Reading a nanobody interface with a DUF302 protein

The target is a DUF302 domain-containing protein from Gammaproteobacteria. Its binding site spans a stretch of helix, several strands and the neighboring loops.

Target sequence: MKASLKSLSDNIAQANDLFYLNNKSLDTVIGIMDKSLRKQGMQAEAISIDCVPLNKKIVFLLHDAKPDQADIAFGNKAGDINSTRQISLSELTVPVILTFMQEYFT

Starting nanobody sequence: QVQLQESGGGLVQAGGSLRLSCTTSGFTFDDVILSWFRQAPGEEREFVGRISVVFGTIRYADSVKGRFTISRDNAKNTFYLQMNSLKTEDTAVYYCAAYRLLTEDIYWGQGTQVTVSS

In silico complex, binder last:
């Protein structure tokens, strides 16, 4: 696992734990997508937070060519995009990720 | 049913141009990342370029940058690979592939042959 993916994954896991403490009725599932994107040759990896009861999903996409940034999509499992953002990995702290989860899942 | 079909391949002299098409059917998704790949006999599949519908970006492999251009039809059913200044080393089967970021589905076309003669 690349260092940038591991760092982001750790921050997402911490934010998810905090989110659950205040939102116990909202189950979320974290997924790591590195092999599927690598098979397509995307030179990228992704981490998802899937709020299954609400059919809402946040996907963080990390490109090899932009190692200090993440592309973020907010949408659902049917593929409908609500919004997107681009942000530096240094700014994707636990509080920021938690804010994204609170704003989109609540 | 989602399908990808490449077309526009053929035989062309070095220095010439071809335009490949990737026609999508049953496919109107906003979360798509569309990529072009190529594979020569006995070689690994090579990334050529990518258009990310979801993020609005286009990227190319260094080996084709400045010669190849990816575009999308306004009707959103067809993606193109315009190949200019073709070289013999561009000879390969060209594939389009669609990755749906939110659904995690991957779709591949069957490929179209491009042969560049000297």
């Amino acid at each position: 696992m690349k260092a940038s993916l591991k760092s982001l994954s750790d921050n997402i896991a911490q934010a998810n734990d905090l989110f659950y403490l205040n939102n116990k009725s909202l189950d979320t599932v974290i997924g790591i997508m590195d092999k599927s994107l690598r098979k397509q040759g995307m030179q990228a990896e992704a981490i998802s937070i899937d709020c299954v009861p609400l059919n809402k999903k946040i996907v963080f996409l990390l490109h090899d060519a932009k190692p200090d940034q993440a592309d973020i999509a907010f949408g659902n499992k049917a593929g409908d995009i609500n919004s997107t953002r681009q942000i530096s990995l240094s700014e994707l702290t636990v509080p920021v990720i938690l804010t994204f989860m609170q704003e989109y899942f609540t | 049913q989602v399908q990808l079909q490449e077309s526009g391949g053929g035989l062309v002299q070095a220095g010439g141009s071809l335009r490949l098409s990737c026609t999508t059917s049953g496919f109107t998704f906003d979360d798509v990342i569309l990529s072009w790949f190529r594979q020569a006999p006995g070689e690994e599949r090579e990334f050529v370029g990518r258009i990310s519908v979801v993020f609005g970006t286009i990227r190319y492999a260094d080996s084709v940058k400045g010669r190849f251009t990816i575009s999308r039809d306004n009707a959103k059913n067809t993606f193109y690979l315009q190949m200019n200044s073709l070289k013999t080393e561009d000879t390969a089967v060209y594939y389009c592939a669609a990755y749906r970021l939110l659904t995690e589905d991957i779709y591949w076309g069957q490929g179209t042959q491009v042969t560049v003669s000297s």

Every structure and binding outcome here comes from prediction, and nothing has been measured. Residues are numbered sequentially along each chain, without an antibody scheme. Mutations are always in the binder, and each mutant is compared with the parent sequence, meaning the best design so far.

1. What does I33->R/Y99->W do, given that I33 in CDR1 grazes target L61 and Y99 in CDR3 rests against the target helix at L37? Predicted affinity falls sharply, and no reliable binding pose emerges. A charge beside leucine or an oversized ring could each disturb this nonpolar surface.

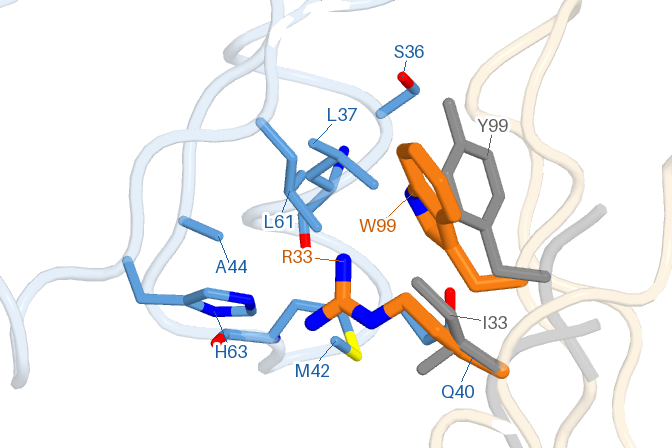
I33->R/Y99->W is overlaid on the parent pose near target L37 and L61, with old side chains gray, new ones orange and target residues blue. Here and below, any dashes link polar atoms that lie close in one sampled model; the discussion ignores those that don't recur across predictions.

2. In CDR3, L101 touches target V59, while L102 meets target G75, G79 and I81 and hydrogen-bonds through its backbone to target K57. How does L101->T/L102->Q fare? It scores far below the parent sequence and cannot be placed with confidence. Polar side chains probably lose contact with water here and gain little in return.

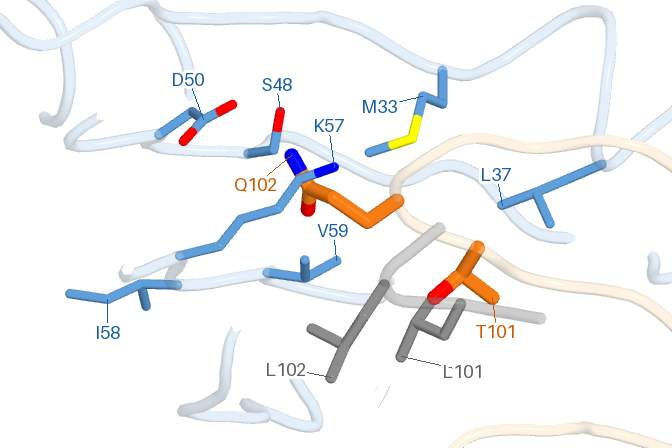
L101->T/L102->Q is overlaid on the parent pose near target K57 and V59.

3. What follows when Y99->R/L102->A replaces the ring on target L37 and the leucine beside target I81? The pair is computed to be very unfavorable, leaving the pose uncertain. Arginine may suit the helix poorly, and alanine may leave a cavity.

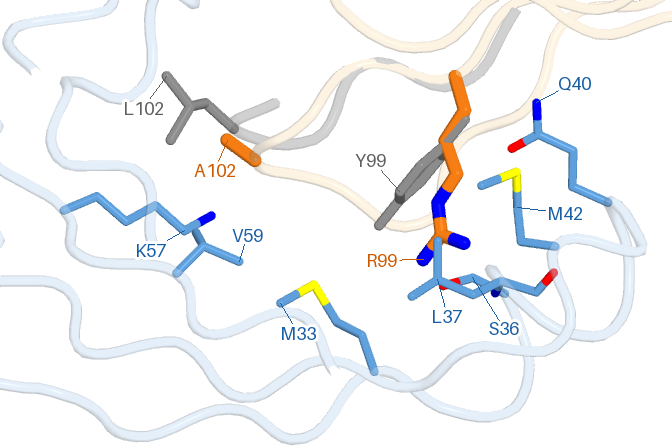
Y99->R/L102->A is overlaid on the parent pose near target L37 and V59.

4. R50 in CDR2 lies against target M42 and hydrogen-bonds to its backbone. What about I33->N/R50->K, which also alters the light contact with target L61? Predicted affinity falls steeply, with no dependable pose. Asparagine removes nonpolar surface and lysine bonds differently from arginine, so either could be responsible.

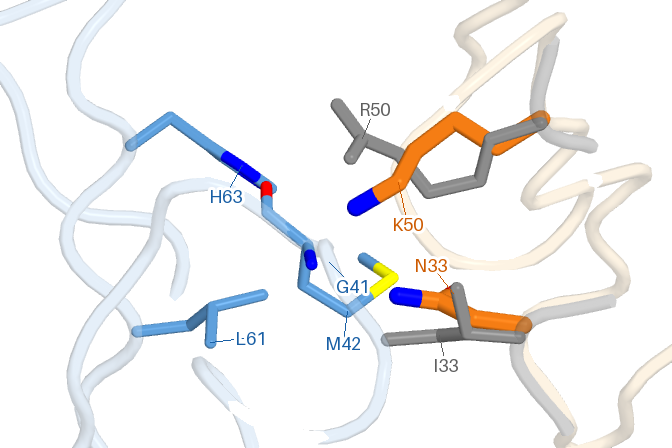
I33->N/R50->K is overlaid on the parent pose near target M42 and L61.

5. How does D30->S/Y99->L compare, changing a CDR1 residue that skims target G79 and I81 along with the ring on target L37? It scores about level with the parent sequence, which is retained. S30 hydrogen-bonds to the target G79 backbone, L99 touches target L37 and M42, and binder F47 and R50 gain contact with target G41. Position 99 apparently can do without a ring, and added contacts need not improve a design.

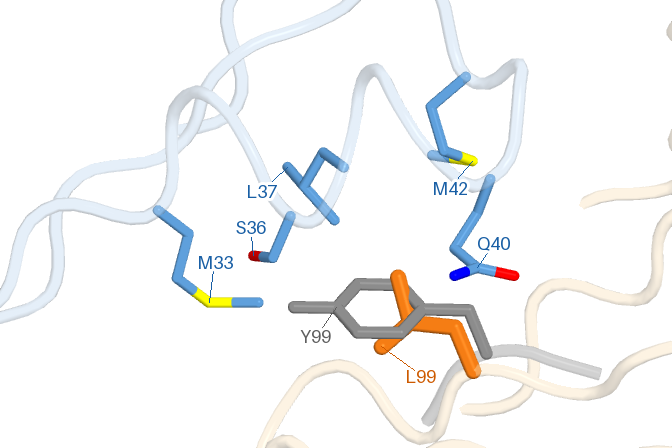
Y99->L is shown with target L37, Q40 and M42.

6. In CDR3, A98 has no lasting target contact, and R100 hydrogen-bonds to the backbone of target A78. Does A98->S/R100->K matter? The mutant scores far below the parent sequence and lacks a trustworthy pose. Lysine may miss arginine's hydrogen bond, or serine may alter the loop's shape.

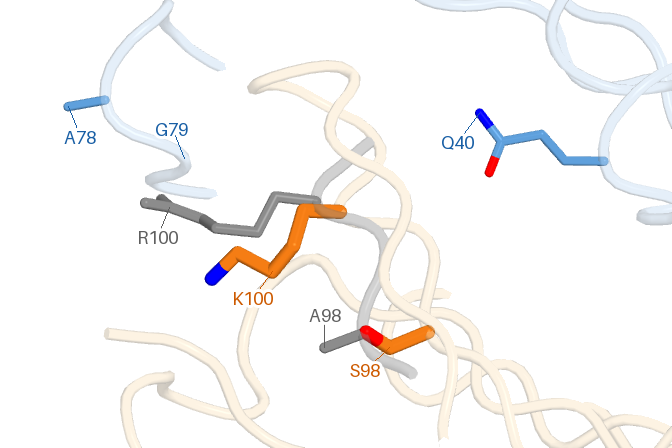
A98->S/R100->K is shown with target Q40, A78 and G79.

7. E104 in CDR3 contacts target M33 and forms a salt bridge with target K57. What comes of D30->L/E104->R, which also changes the residue skimming target G79? Predicted affinity falls a long way, and the pose is unresolved. Repulsion between the new arginine and the target lysine is plausible, though the leucine may contribute.

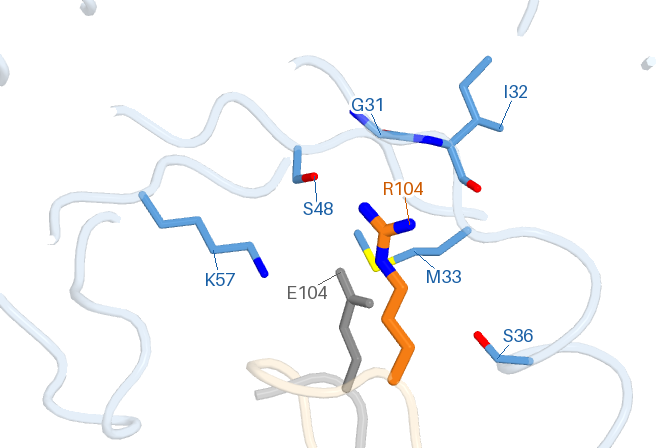
E104->R is overlaid on the parent pose near target M33 and K57.

8. What if Y99->T/E104->F removes the ring on target L37 and replaces the acid beside target K57 with a ring? This is computed to be strongly unfavorable, with no convincing pose. Threonine may cover too little of the helix, and phenylalanine cannot balance the lysine's charge.

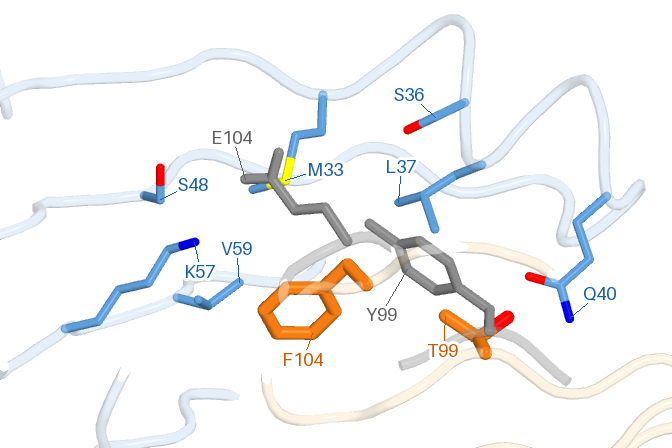
Y99->T/E104->F is overlaid on the parent pose near target M33, L37 and K57.

9. F55 in CDR2 lies across the target strands at L61, D71, I72, A73 and T84, while D30 brushes the target's G79 loop. Where does D30->E/F55->Y rank? It scores far below the parent sequence, and its placement is uncertain. Both mutations are conservative, but burying the added hydroxyl could be costly.

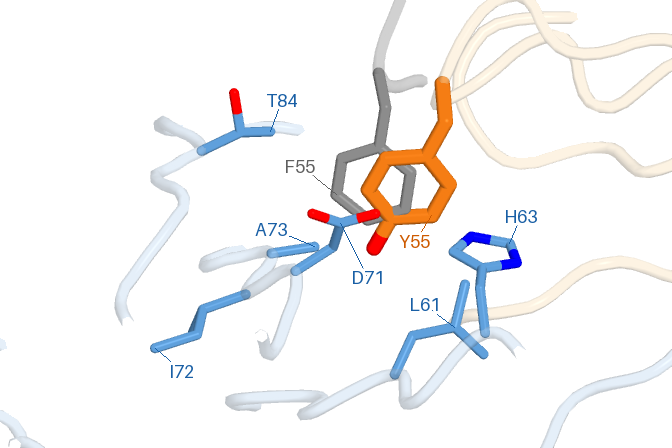
F55->Y is shown with target L61, D71 and A73.

10. What happens when F55->R/L101->D puts charges at the positions touching target L61 and V59? Predicted affinity falls heavily, and no credible pose remains. These nonpolar strand residues probably offer little compensation for burying a charge.

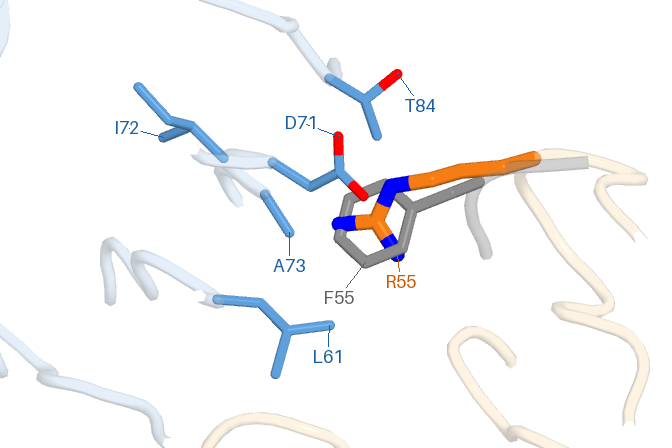
F55->R is overlaid on the parent pose near target L61, D71 and A73.

11. T103 in CDR3 makes glancing contact with target K77, A78 and G79. How does Y99->I/T103->H do, also replacing the ring on target L37? The mutant is computed to be highly unfavorable and has no reliable pose. Leucine is tolerated at 99 in mutant 5, so isoleucine's branching or the histidine may be at fault, but the contacts cannot say.

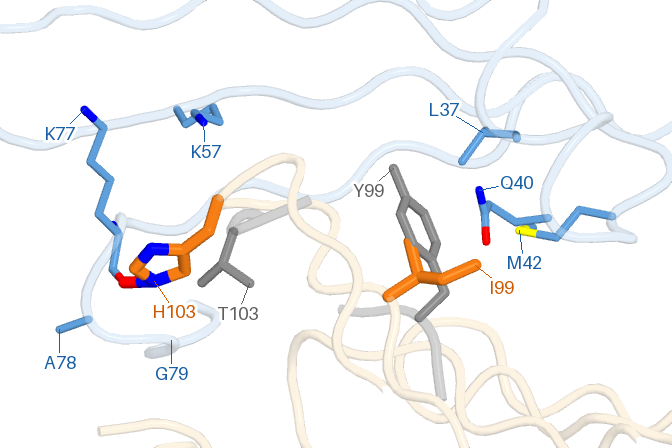
Y99->I/T103->H is shown with target L37, K77 and A78.

12. What does Y99->F/L102->F do at the positions facing target L37 and target G75, G79 and I81? Predicted affinity rises greatly, and this becomes the parent sequence. F99 still touches target L37, while F102 keeps its backbone hydrogen bond and nestles among target K57, V59, A73, G75, N76 and I81. Binder D30 gains a backbone bond to target G79, binder R100 switches from target A78 to K77, and binder E104 loses its salt bridge. Fuller packing at 102 is a likely benefit, although removing the hydroxyl at 99 may also help.

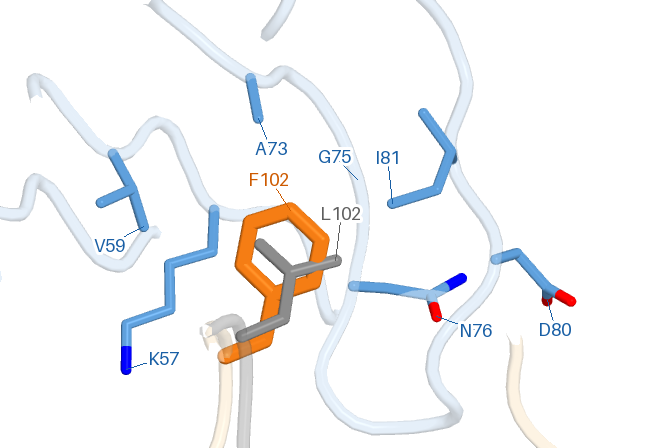
L102->F is shown with target K57, V59, A73 and I81.

13. With L101 against target V59 and I106 in CDR3 against target Q40, what is the effect of L101->P/I106->L? The mutant scores far below the parent sequence, without a settled pose. Proline restricts the backbone and may misplace neighboring F102, though its effect is not isolated.

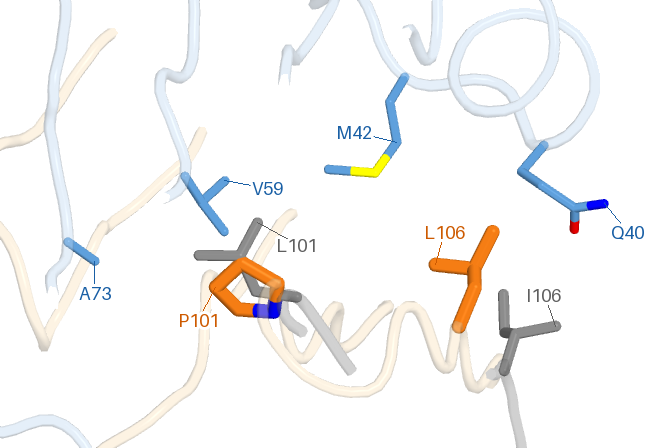
L101->P/I106->L is shown with target Q40 and V59.

14. D31 in CDR1 touches target G79, and F102 sits among target V59, A73 and G75. How does D31->H/F102->W turn out? Predicted affinity falls markedly, and the pose becomes doubtful. Tryptophan may be too large for this space, or histidine may disturb the loop contact.

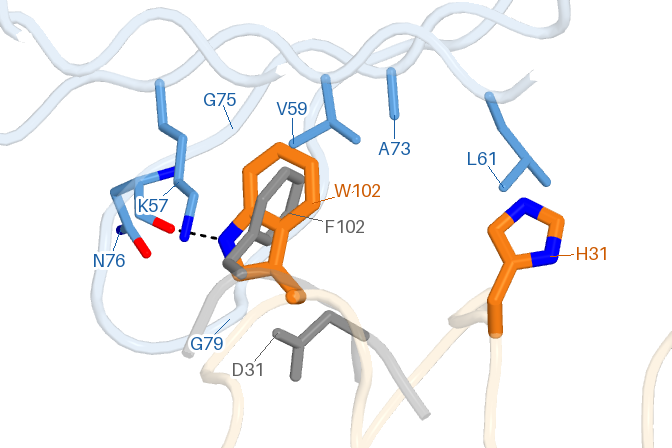
D31->H/F102->W is shown with target V59, A73 and G79.

15. What about F102->W/T103->W, pairing that same mutation with one at the threonine now resting on target K77? It is computed to be very unfavorable, again without a dependable pose. The tryptophan at 102, shared with the previous mutant, strengthens the suspicion of a size limit.

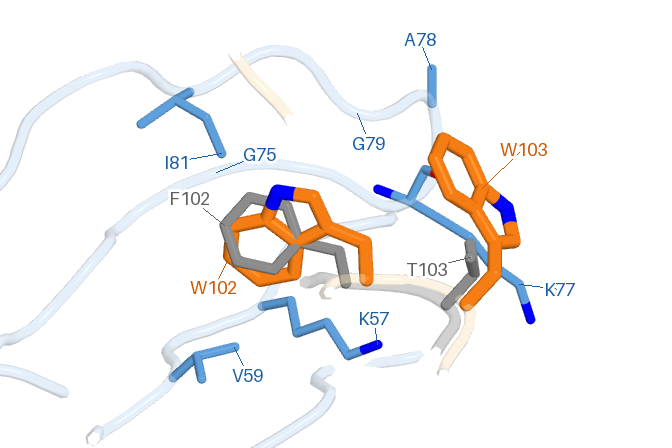
F102->W/T103->W is shown with target V59, G75 and K77.

16. Binder R50 now hydrogen-bonds to the backbones of target G41 and M42, and T103 still touches target K77. What does R50->V/T103->W bring? It scores above the parent sequence and takes its place. V50 contacts target G41 and M42, and W103 stays on target K77. Binder S52 meets target M42, and binder S35 and R59 bond to the target backbone at Q40 and G41 respectively, while F55 loses target I72 and T84. A smaller residue at 50 may let the target loop settle closer, though the mutations are not tested apart.

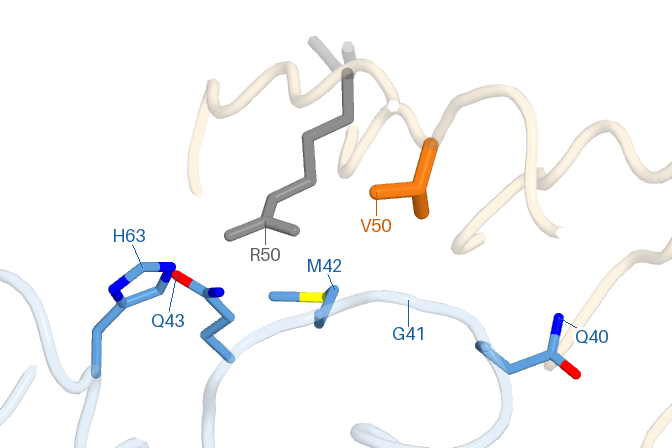
R50->V is shown with target G41, M42 and Q43.

17. R59 in CDR2 bonds to target G41 and touches target Q43, while E104 contacts target M33, bonds to target S48 and again pairs with target K57. How does R59->Y/E104->W compare? Predicted affinity falls sharply. The pose shifts, with Y59 at target A65 and K66 and W104 against target I32, M33 and A46 to S48. The new contacts apparently cannot repay the lost salt bridge and hydrogen bonds, including that of binder S35.

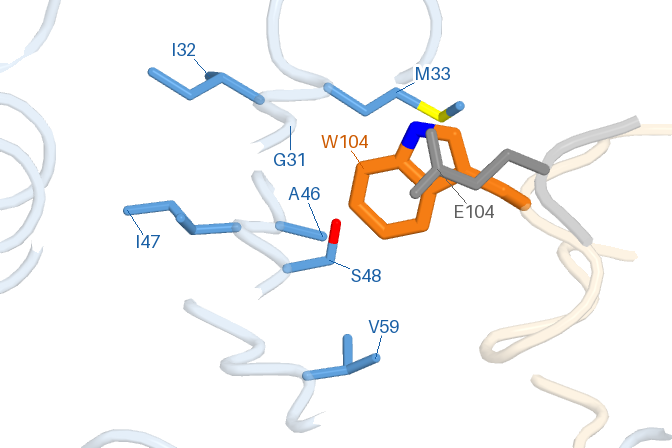
E104->W is shown with target I32, M33 and S48.

18. What if W103->T/I106->S shrinks the side chains on target K77 and Q40? The pair is computed to be favorable and is carried forward. The restored T103 still touches target K77, S106 only grazes target Q40, and binder E104 loses its bond to target S48. These contacts do not explain the gain, but tryptophan at 103 is evidently dispensable.

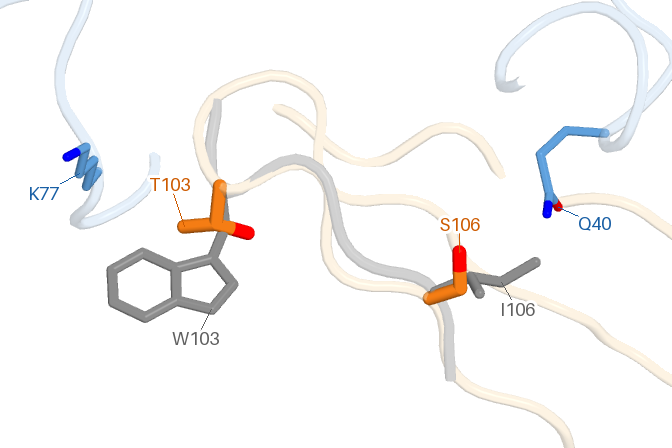
W103->T/I106->S is shown with target Q40 and K77.

19. L101 now touches target M33 and V59, and F102 remains among target V59, A73 and I81. What results from L101->Q/F102->Y? The mutant scores far below the parent sequence. Q101 moves to target L37 and Y102 hydrogen-bonds to the target A73 backbone, while binder F99 loses target M33 and E104 loses its salt bridge. The new bond probably cannot offset the added polarity in a nonpolar patch.

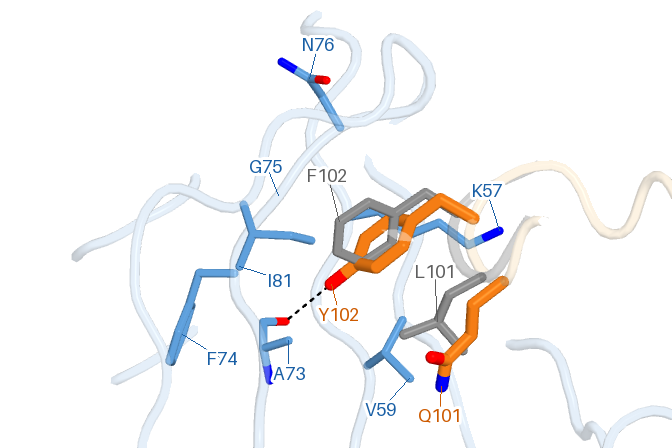
L101->Q/F102->Y is shown with target K57, V59 and A73.

The best design is mutant 18, which carries R50->V/Y99->F/L102->F/I106->S and stands far above the start in predicted affinity.

Final sequence: QVQLQESGGGLVQAGGSLRLSCTTSGFTFDDVILSWFRQAPGEEREFVGVISVVFGTIRYADSVKGRFTISRDNAKNTFYLQMNSLKTEDTAVYYCAAFRLFTEDSYWGQGTQVTVSS

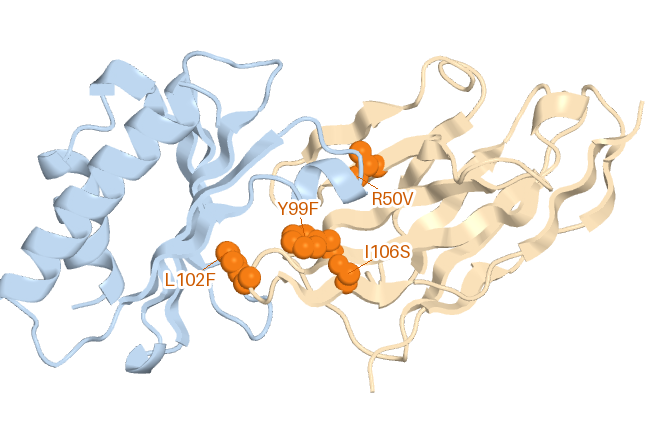
The final complex shows the target in pale blue and the binder in pale orange, with side chains that differ from the start as orange spheres.

The predictions favor a nonpolar core on the binder: F99 against the target helix, L101 on target M33 and V59, F102 between the target's strands and loop, and F55 over target L61 and A73. Around it, they favor a compact V50 beside target M42, small polar residues at 103 and 106, and an acid at 104 near target K57. Binder D30, S35, R59 and R100 supply hydrogen bonds to the target backbone.

They disfavor charged or polar replacements in the core, tryptophan at 99 or 102, proline at 101, polar residues in place of binder I33, and basic or aromatic residues at 104. Because the mutations come in pairs, each preference at a single position remains an inference.